Engineer: An arginine sits on the last helix of EACC1, effector-associated constant component 1 from an unclassified Streptomyces. What does our minibinder make of it and the surface around it?

The target sequence is MSSHTYAIRVGGDSGGEDLRRLAQWLRDDEYVGEAGALSFEAGPPVEGAMGAAFDLIQFCVDSGFQTANLILAVSLWRGTRSVPPEVTIERDGVRIEVRGADPDTVARLAARLENG

The starting binder is SSKNLRVRVIFKAGLIVEMSLKRFVKLLRKIKNSEEGEEALQEFLNDIDELLFLDDGEVVPFNKLSEKEQIEYYEYLKKFVEEEEKEN

The predicted pose of the binder on its target:
Amino acid sequence: MSSHTYAIRVGGDSGGEDLRRLAQWLRDDEYVGEAGALSFEAGPPVEGAMGAAFDLIQFCVDSGFQTANLILAVSLWRGTRSVPPEVTIERDGVRIEVRGADPDTVARLAARLENG
Amino acid sequence: SSKNLRVRVIFKAGLIVEMSLKRFVKLLRKIKNSEEGEEALQEFLNDIDELLFLDDGEVVPFNKLSEKEQIEYYEYLKKFVEEEEKEN
């Protein structure tokens, strides 16, 4: 049994609100939501905050899951935001920063990146 | 040393990917060897706006790679190496 763990971060996310919205989007996504488990990881304490600020989503899946599906789901979520935040996805020494708004192009590129 | 070099690949669509140089070249070889072959490789490379070589987080030119790496990788990276040389 082999698995992969993705770390997903949202740039400029005060209090983790966008991170929680993204997590729900990913749970609802047909390919991502059925493929694995999403959990939150607390980041460093934020000065003045009473509780842990969530820093990232951990997404654990079987090794058959394709990274392109995650990148596409993230890109589509970004397209729903009036000011799309940067999203960083990291797995096994590969770091992917999603800053663009063109989901079709991102999906095509993501499919190529999976071969590496 | 050049053994642990990474690349930061800035795509025109706003996707930025960072990985080891060795892994990136392996990816390019796989694309070139796919059913669509050279056409697929050229499409992929044309989607790239900028490619940076990183040594411990610091941007370095292609000629800082070892001689073996330069010989081995040039066939895949020549577009970006030639663009770098035009700036000088």

Analyst: That is Arg112, which meets the binder's Glu36 and Phe44. All structures and outcomes here are model predictions, untested by experiment. The binder has 88 residues, so any higher number belongs to the target. The binder's second strand pairs with the target's strand around Arg95 and Glu97, while its helices lie against the helix bearing Leu109 and Leu113. The best design so far, the incumbent, is the base and benchmark for each round.

Engineer: Does binding get worse or better with I16M and E18D?

Analyst: Worse, the model predicts. Both second-strand positions keep their backbone hydrogen bonds, and Asp18 gains a salt bridge with Arg95. But Met16 loses isoleucine's packing against Arg99, and the Arg8–Glu97 and Phe44–Arg112 contacts go. The starting design remains the incumbent.

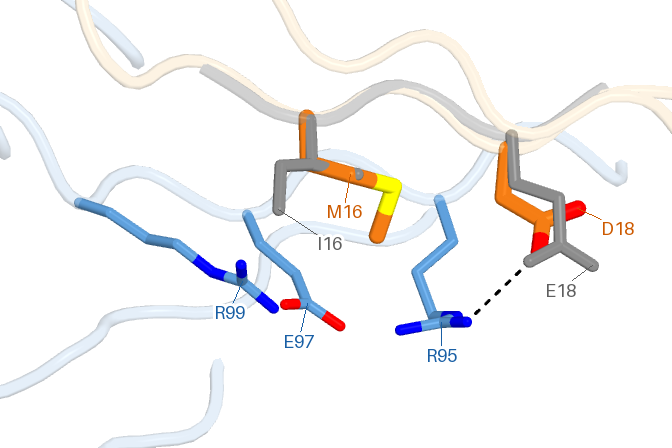
I16M and E18D beside Arg95, Glu97 and Arg99, with old side chains gray, new ones orange and target residues blue. Only one of the repeated predictions is pictured each time, with dashes for its possible hydrogen bonds; only those that persist from model to model count as bonds in the text.

Engineer: Is the variant with F11Y and E36D a stronger binder?

Analyst: No, it is predicted to bind about as well, so the incumbent stays. On the first strand, Tyr11 rests on Leu109 as phenylalanine does. The shorter Asp36, in a loop, gives up the salt bridge to Arg112, which suggests that pairing is dispensable.

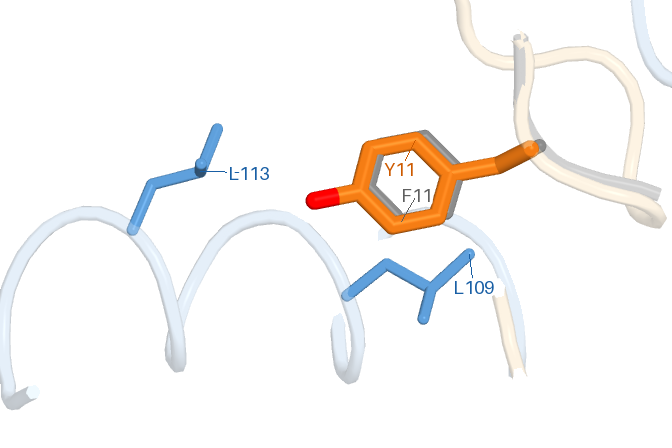
F11Y with the target's Leu109 and Leu113.

Engineer: What consequence do L15Y and L27Q have?

Analyst: Predicted binding becomes much weaker, and the variant cannot be placed reliably. In the incumbent, Leu15 nestles against Ile96 and Val98, and Leu27, on the first helix, against Leu113 and Gly116. A bulky ring or a polar amide could each disrupt this greasy surface.

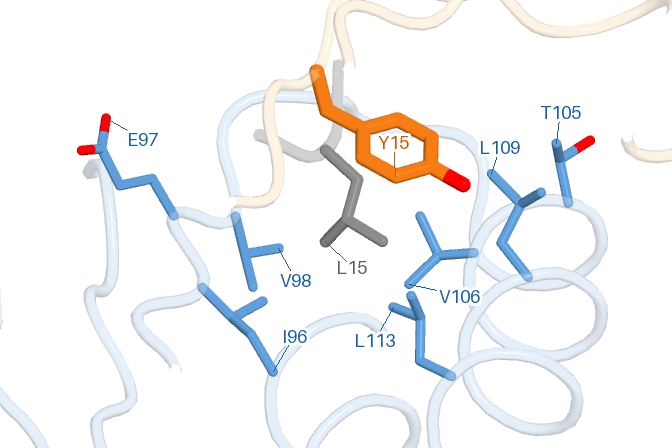
L15Y overlaid on the incumbent's pose, near Ile96, Val98, Val106 and Leu109.

Engineer: Do R8H and L27F make binding worse or better?

Analyst: Worse, by prediction. His8, on the first strand, loses arginine's salt bridge to Glu97, and Ile16 stops packing there too. Phe27 keeps leucine's partners and adds Arg112, and Glu18 pairs with Arg95, but these gains apparently fail to compensate.

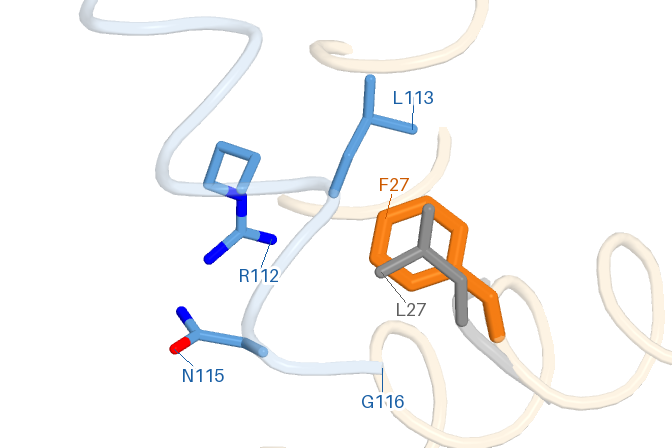
L27F with Arg112, Leu113, Asn115 and Gly116.

Engineer: Does the R6S and R23K variant bind more strongly?

Analyst: No, it is a weaker binder in the model. Ser6 loses the first strand's hydrogen bond to the Gly93 backbone. On the first helix, Lys23 keeps arginine's bond to the Asp92 backbone and escapes the like charge of Arg91, but no longer lies against Val94. Arginine's reach may matter at either position.

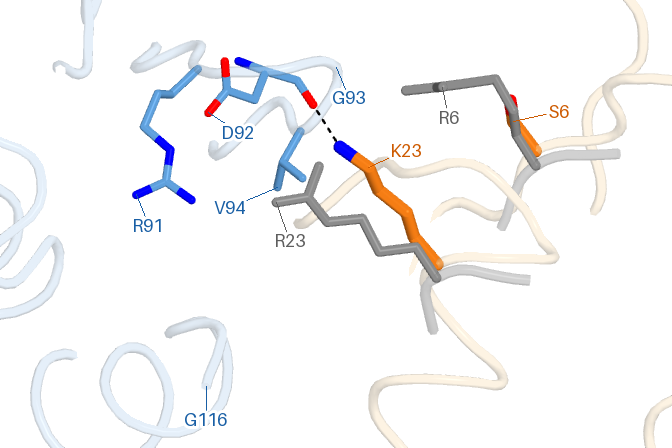
R6S and R23K near Arg91, Asp92, Gly93 and Val94.

Engineer: What do A13K and V17F do to binding?

Analyst: It is predicted to become much weaker. Lys13, in the loop between strands, still touches Thr105, and Phe17 adds Leu109 to valine's partners, Ile96 and Leu113. The contacts don't explain the drop, though crowding by larger side chains is possible.

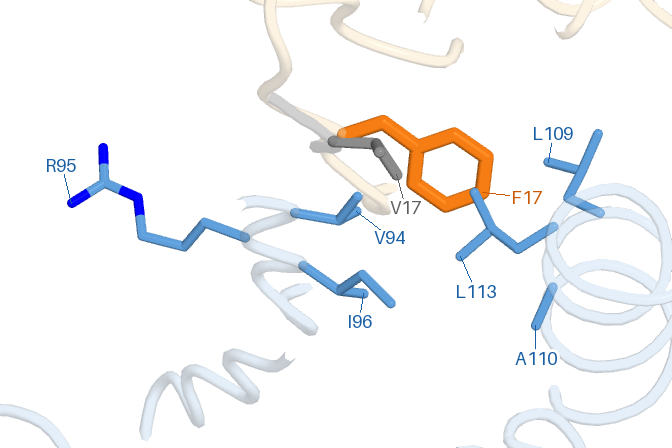
V17F among Ile96, Leu109 and Leu113.

Engineer: Is binding worse or better with A13S and E43D?

Analyst: Far worse, the prediction says. Ser13 only grazes the region where alanine sits against Thr105, and neighboring Gly14 loses its backbone bond to Gly100. On the second helix, Asp43 drops glutamate's salt bridge to Arg108. Either a disturbed loop or the shortened acid could be responsible.

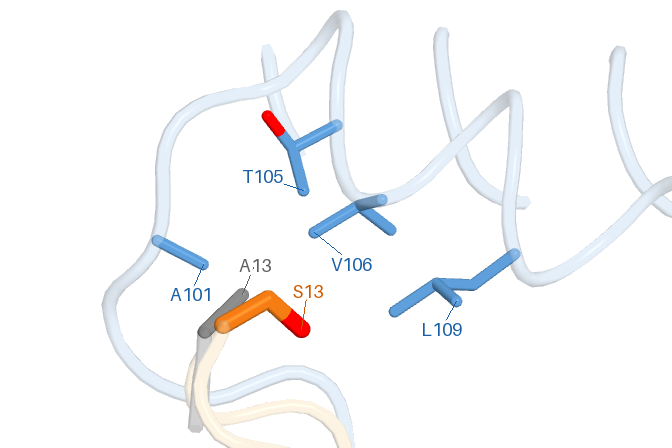
A13S beside Ala101, Thr105, Val106 and Leu109.

Engineer: Do R8V and F11Y give a stronger binder?

Analyst: No, a weaker one, as modelled. Tyr11 again keeps Leu109, while Val8 cannot form the salt bridge to Glu97. Since F11Y appears tolerated in round two, suspicion falls on R8V.

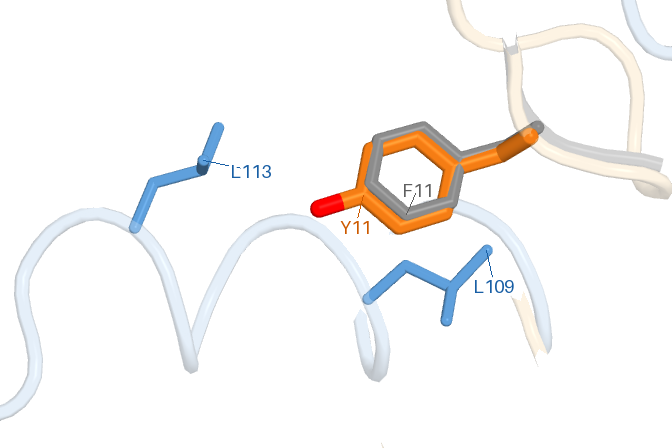
F11Y against Leu109 and Leu113.

Engineer: What is the consequence of R23Y with L27F?

Analyst: Much weaker predicted binding. Tyr23 still covers Val94 but loses the hydrogen bond to Asp92, and Phe27 trades Gly116 for Arg112 while keeping Leu113. Two rings a helical turn apart may be too bulky here.

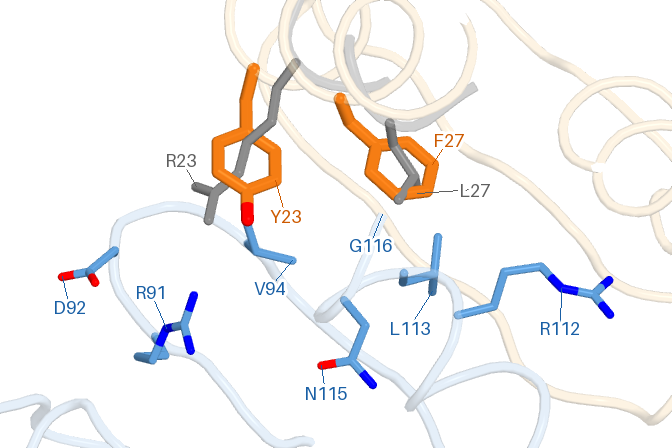
R23Y and L27F near Asp92, Val94, Arg112, Leu113 and Gly116.

Engineer: Do F11R and G14Q leave binding worse or better?

Analyst: Far worse, by prediction, with no trustworthy arrangement of the complex. Arg11 puts a charge where a ring covers Leu109. Gly14 bonds to the backbone of Arg99 and Gly100 just after the binder's turn, where a side chain may not fit.

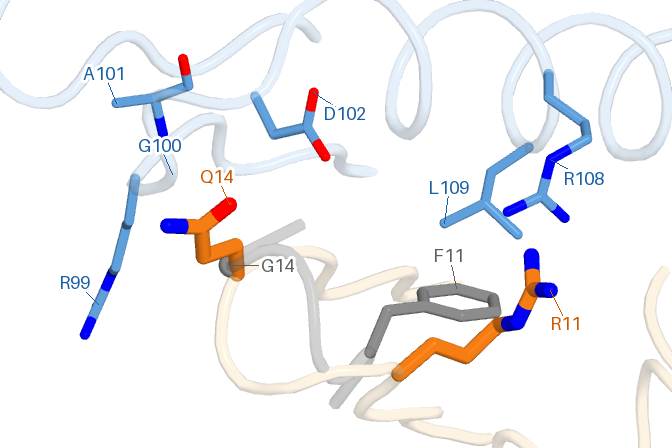
F11R and G14Q overlaid on the incumbent's pose, near Arg99, Gly100 and Leu109.

Engineer: Is the F11K and E43G variant stronger?

Analyst: No, it is predicted to be far weaker, and its placement is again uncertain. Lysine replaces the ring on Leu109, while glycine removes the acid facing Arg108 and may loosen the helix. Position 11 seems to prefer an aromatic to a positive charge, though neither charged edit comes alone.

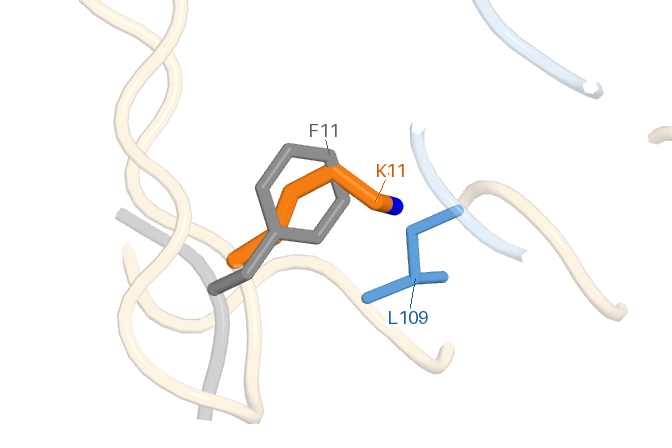
F11K beside Leu109.

Engineer: How do I16L and R23I affect binding?

Analyst: It weakens in the model. Leu16, like methionine earlier, keeps Glu97 but loses Arg99, so isoleucine's strand-friendly branching may help. Ile23 touches Val94 but cannot hydrogen-bond to Asp92. The Arg8–Glu97 and Met19–Val94 contacts also disappear.

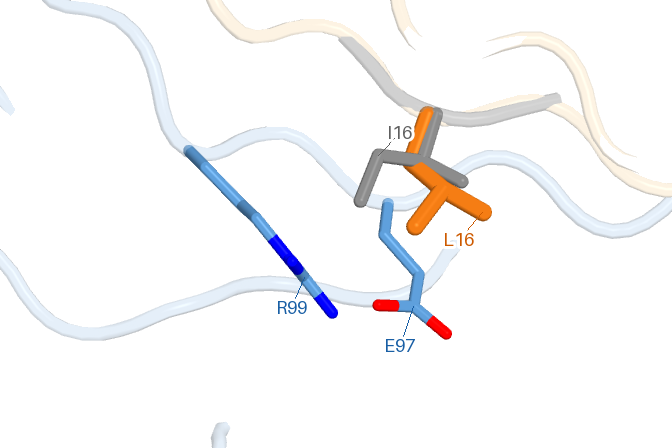
I16L with Glu97 and Arg99.

Engineer: Worse or better with R8F and D47E?

Analyst: Far worse, according to the prediction, which yields no dependable pose. Phe8 removes the charge facing Glu97. Glu47 lengthens a second-helix acid that, in the incumbent, pairs with Arg108 and touches Leu109. This round cannot separate the two edits.

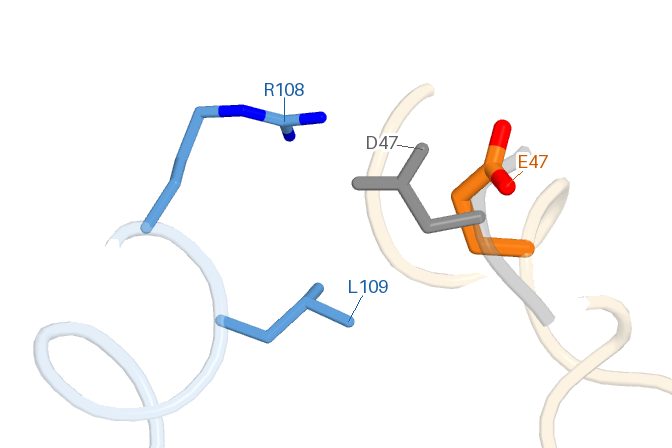
D47E overlaid on the incumbent's pose, beside Arg108 and Leu109.

Engineer: Does combining R8L and R23D make a stronger binder?

Analyst: No, a far weaker one is predicted. Leu8 loses Glu97 and merely brushes Arg95. Asp23 might seem to suit nearby Arg91, yet it holds no lasting contact, giving up Asp92 and Val94. Length and hydrogen bonding may count for more there than charge matching.

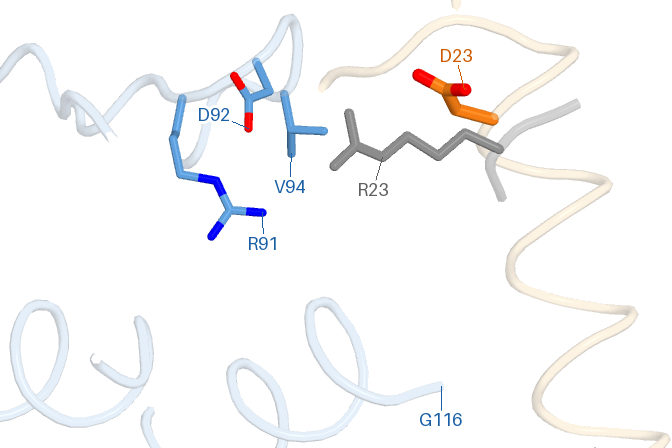
R23D near Arg91, Asp92 and Val94.

Engineer: What consequence do S20E and F44M have?

Analyst: Predicted binding becomes stronger, and this variant is the new incumbent. Position 20, on the second strand, has no stable target contact either way. On the second helix, Met44 spreads over Leu109, Arg112 and Leu113, where phenylalanine meets only Arg112, so a flexible chain may fit well. Asp47 switches from Arg108 to Arg112. The gain comes despite Arg8 and Ile16 losing their side-chain contacts with Glu97.

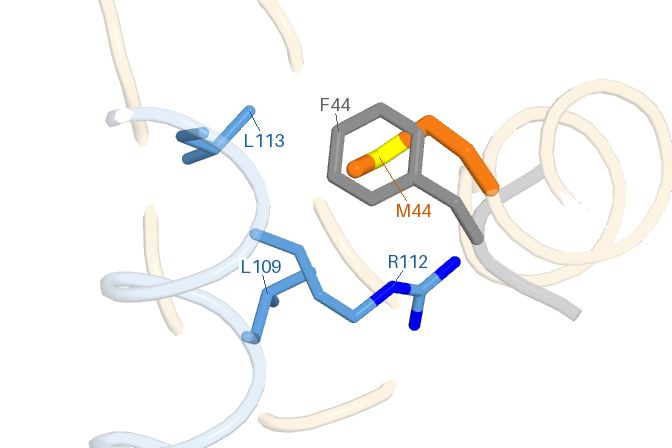
F44M with Leu109, Arg112 and Leu113.

Engineer: On that background, is binding worse or better with L27V and D47E?

Analyst: Better, the model predicts, and both edits are carried forward. Val27 keeps Leu113 and touches Gly116 instead of Asn115. Glu47 exchanges the Arg112 salt bridge for packing on Leu109. Arg8 regains Glu97, though near the like charge of Arg99, and Leu15 leaves Val98. A snugger fit against the target's helix is plausible. In hindsight, R8F looks the likelier problem in round thirteen, although the background differs.

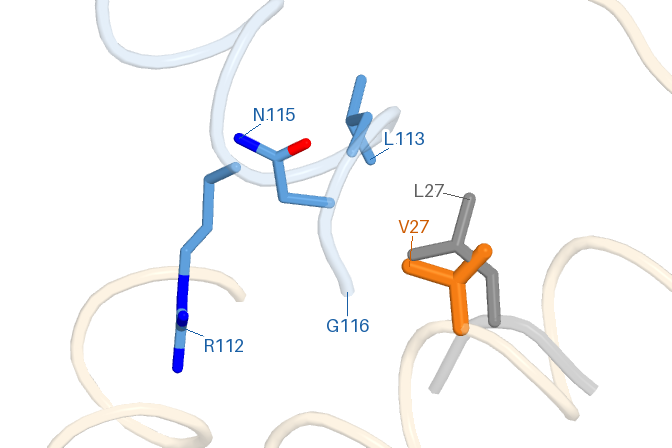
L27V beside Arg112, Leu113, Asn115 and Gly116.

Engineer: Is the M44F and D56T variant a stronger binder?

Analyst: No, its predicted binding is about the same, and the incumbent holds. Phe44 now reaches Leu109 as well as methionine's current partners, Arg112 and Leu113. Loop position 56 stays off the interface. Restoring phenylalanine at no apparent cost cautions against crediting methionine alone for the earlier gain.

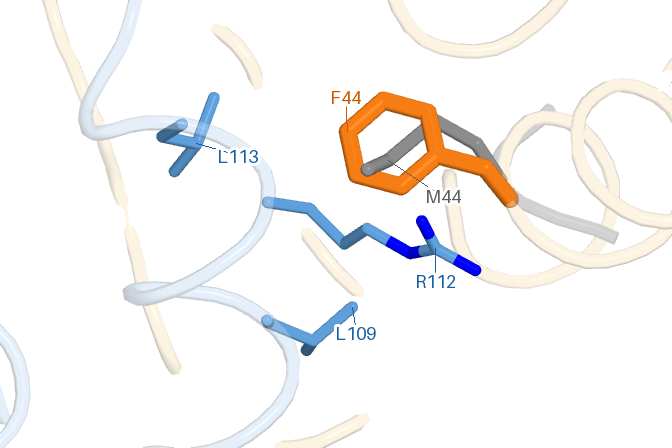
M44F with Leu109, Arg112 and Leu113.

Engineer: What do E18V and M19H mean for binding?

Analyst: It becomes much weaker in the prediction, with no convincing docked position. In the incumbent, Glu18 pairs with the Arg95 backbone and Met19 lies against Val94. Valine removes an acid near that arginine, and histidine puts a polar ring on a nonpolar contact. Either could unsettle this end of the strand.

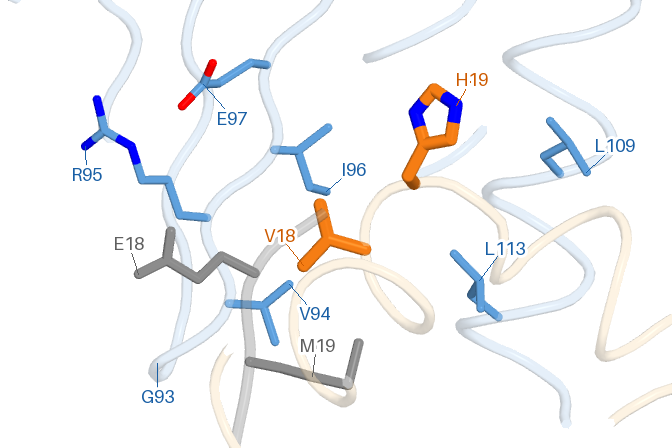
E18V and M19H overlaid on the incumbent's pose, near Val94, Arg95 and Ile96.

Engineer: Do I16E and V27N make binding worse or better?

Analyst: Worse, as computed. Glu16 keeps its backbone bond and forms a salt bridge with Arg99, but sits near the like charge of Glu97, which Arg8 abandons. Asn27 swaps valine's packing for a hydrogen bond to the Leu113 backbone. The polar gains apparently do not repay the lost nonpolar contact.

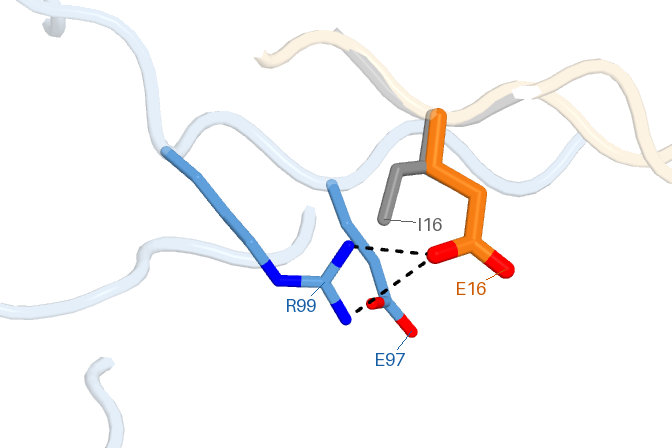
I16E between Glu97 and Arg99.

Engineer: Which design comes out best overall?

Analyst: The incumbent from round sixteen, carrying S20E, L27V, F44M and D47E. It is predicted to bind better than the start, with a confidently modelled interface.

Its sequence is SSKNLRVRVIFKAGLIVEMELKRFVKVLRKIKNSEEGEEALQEMLNEIDELLFLDDGEVVPFNKLSEKEQIEYYEYLKKFVEEEEKEN

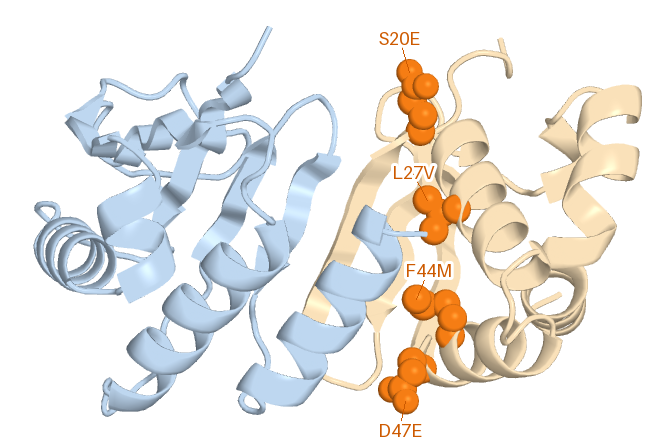
The final complex, with the target pale blue, the binder pale orange and side chains that differ from the start as orange spheres.

Engineer: So what does this target want from a binder?

Analyst: The predictions favor a strand paired along Arg95 to Gly100, through the backbones of Gly14, Ile16 and Glu18, with small Ala13 in the preceding loop. Beside it they favor nonpolar cover for Val94, Ile96, Leu109 and Leu113: Leu15, Val17 and Met19, an aromatic at 11, a compact aliphatic at 27, and methionine or phenylalanine at 44. Around the rim they favor arginines at 6, 8 and 23, reaching Gly93, Glu97 and Asp92, and retain acids at 43 and 47. The salt bridge from Glu36 to Arg112 looks optional.

They disfavor charged or polar replacements on the nonpolar patch, larger rings at 15, 17 and 23, and trading away packing to gain a salt bridge. Because the edits come in pairs, each single-position preference remains an inference.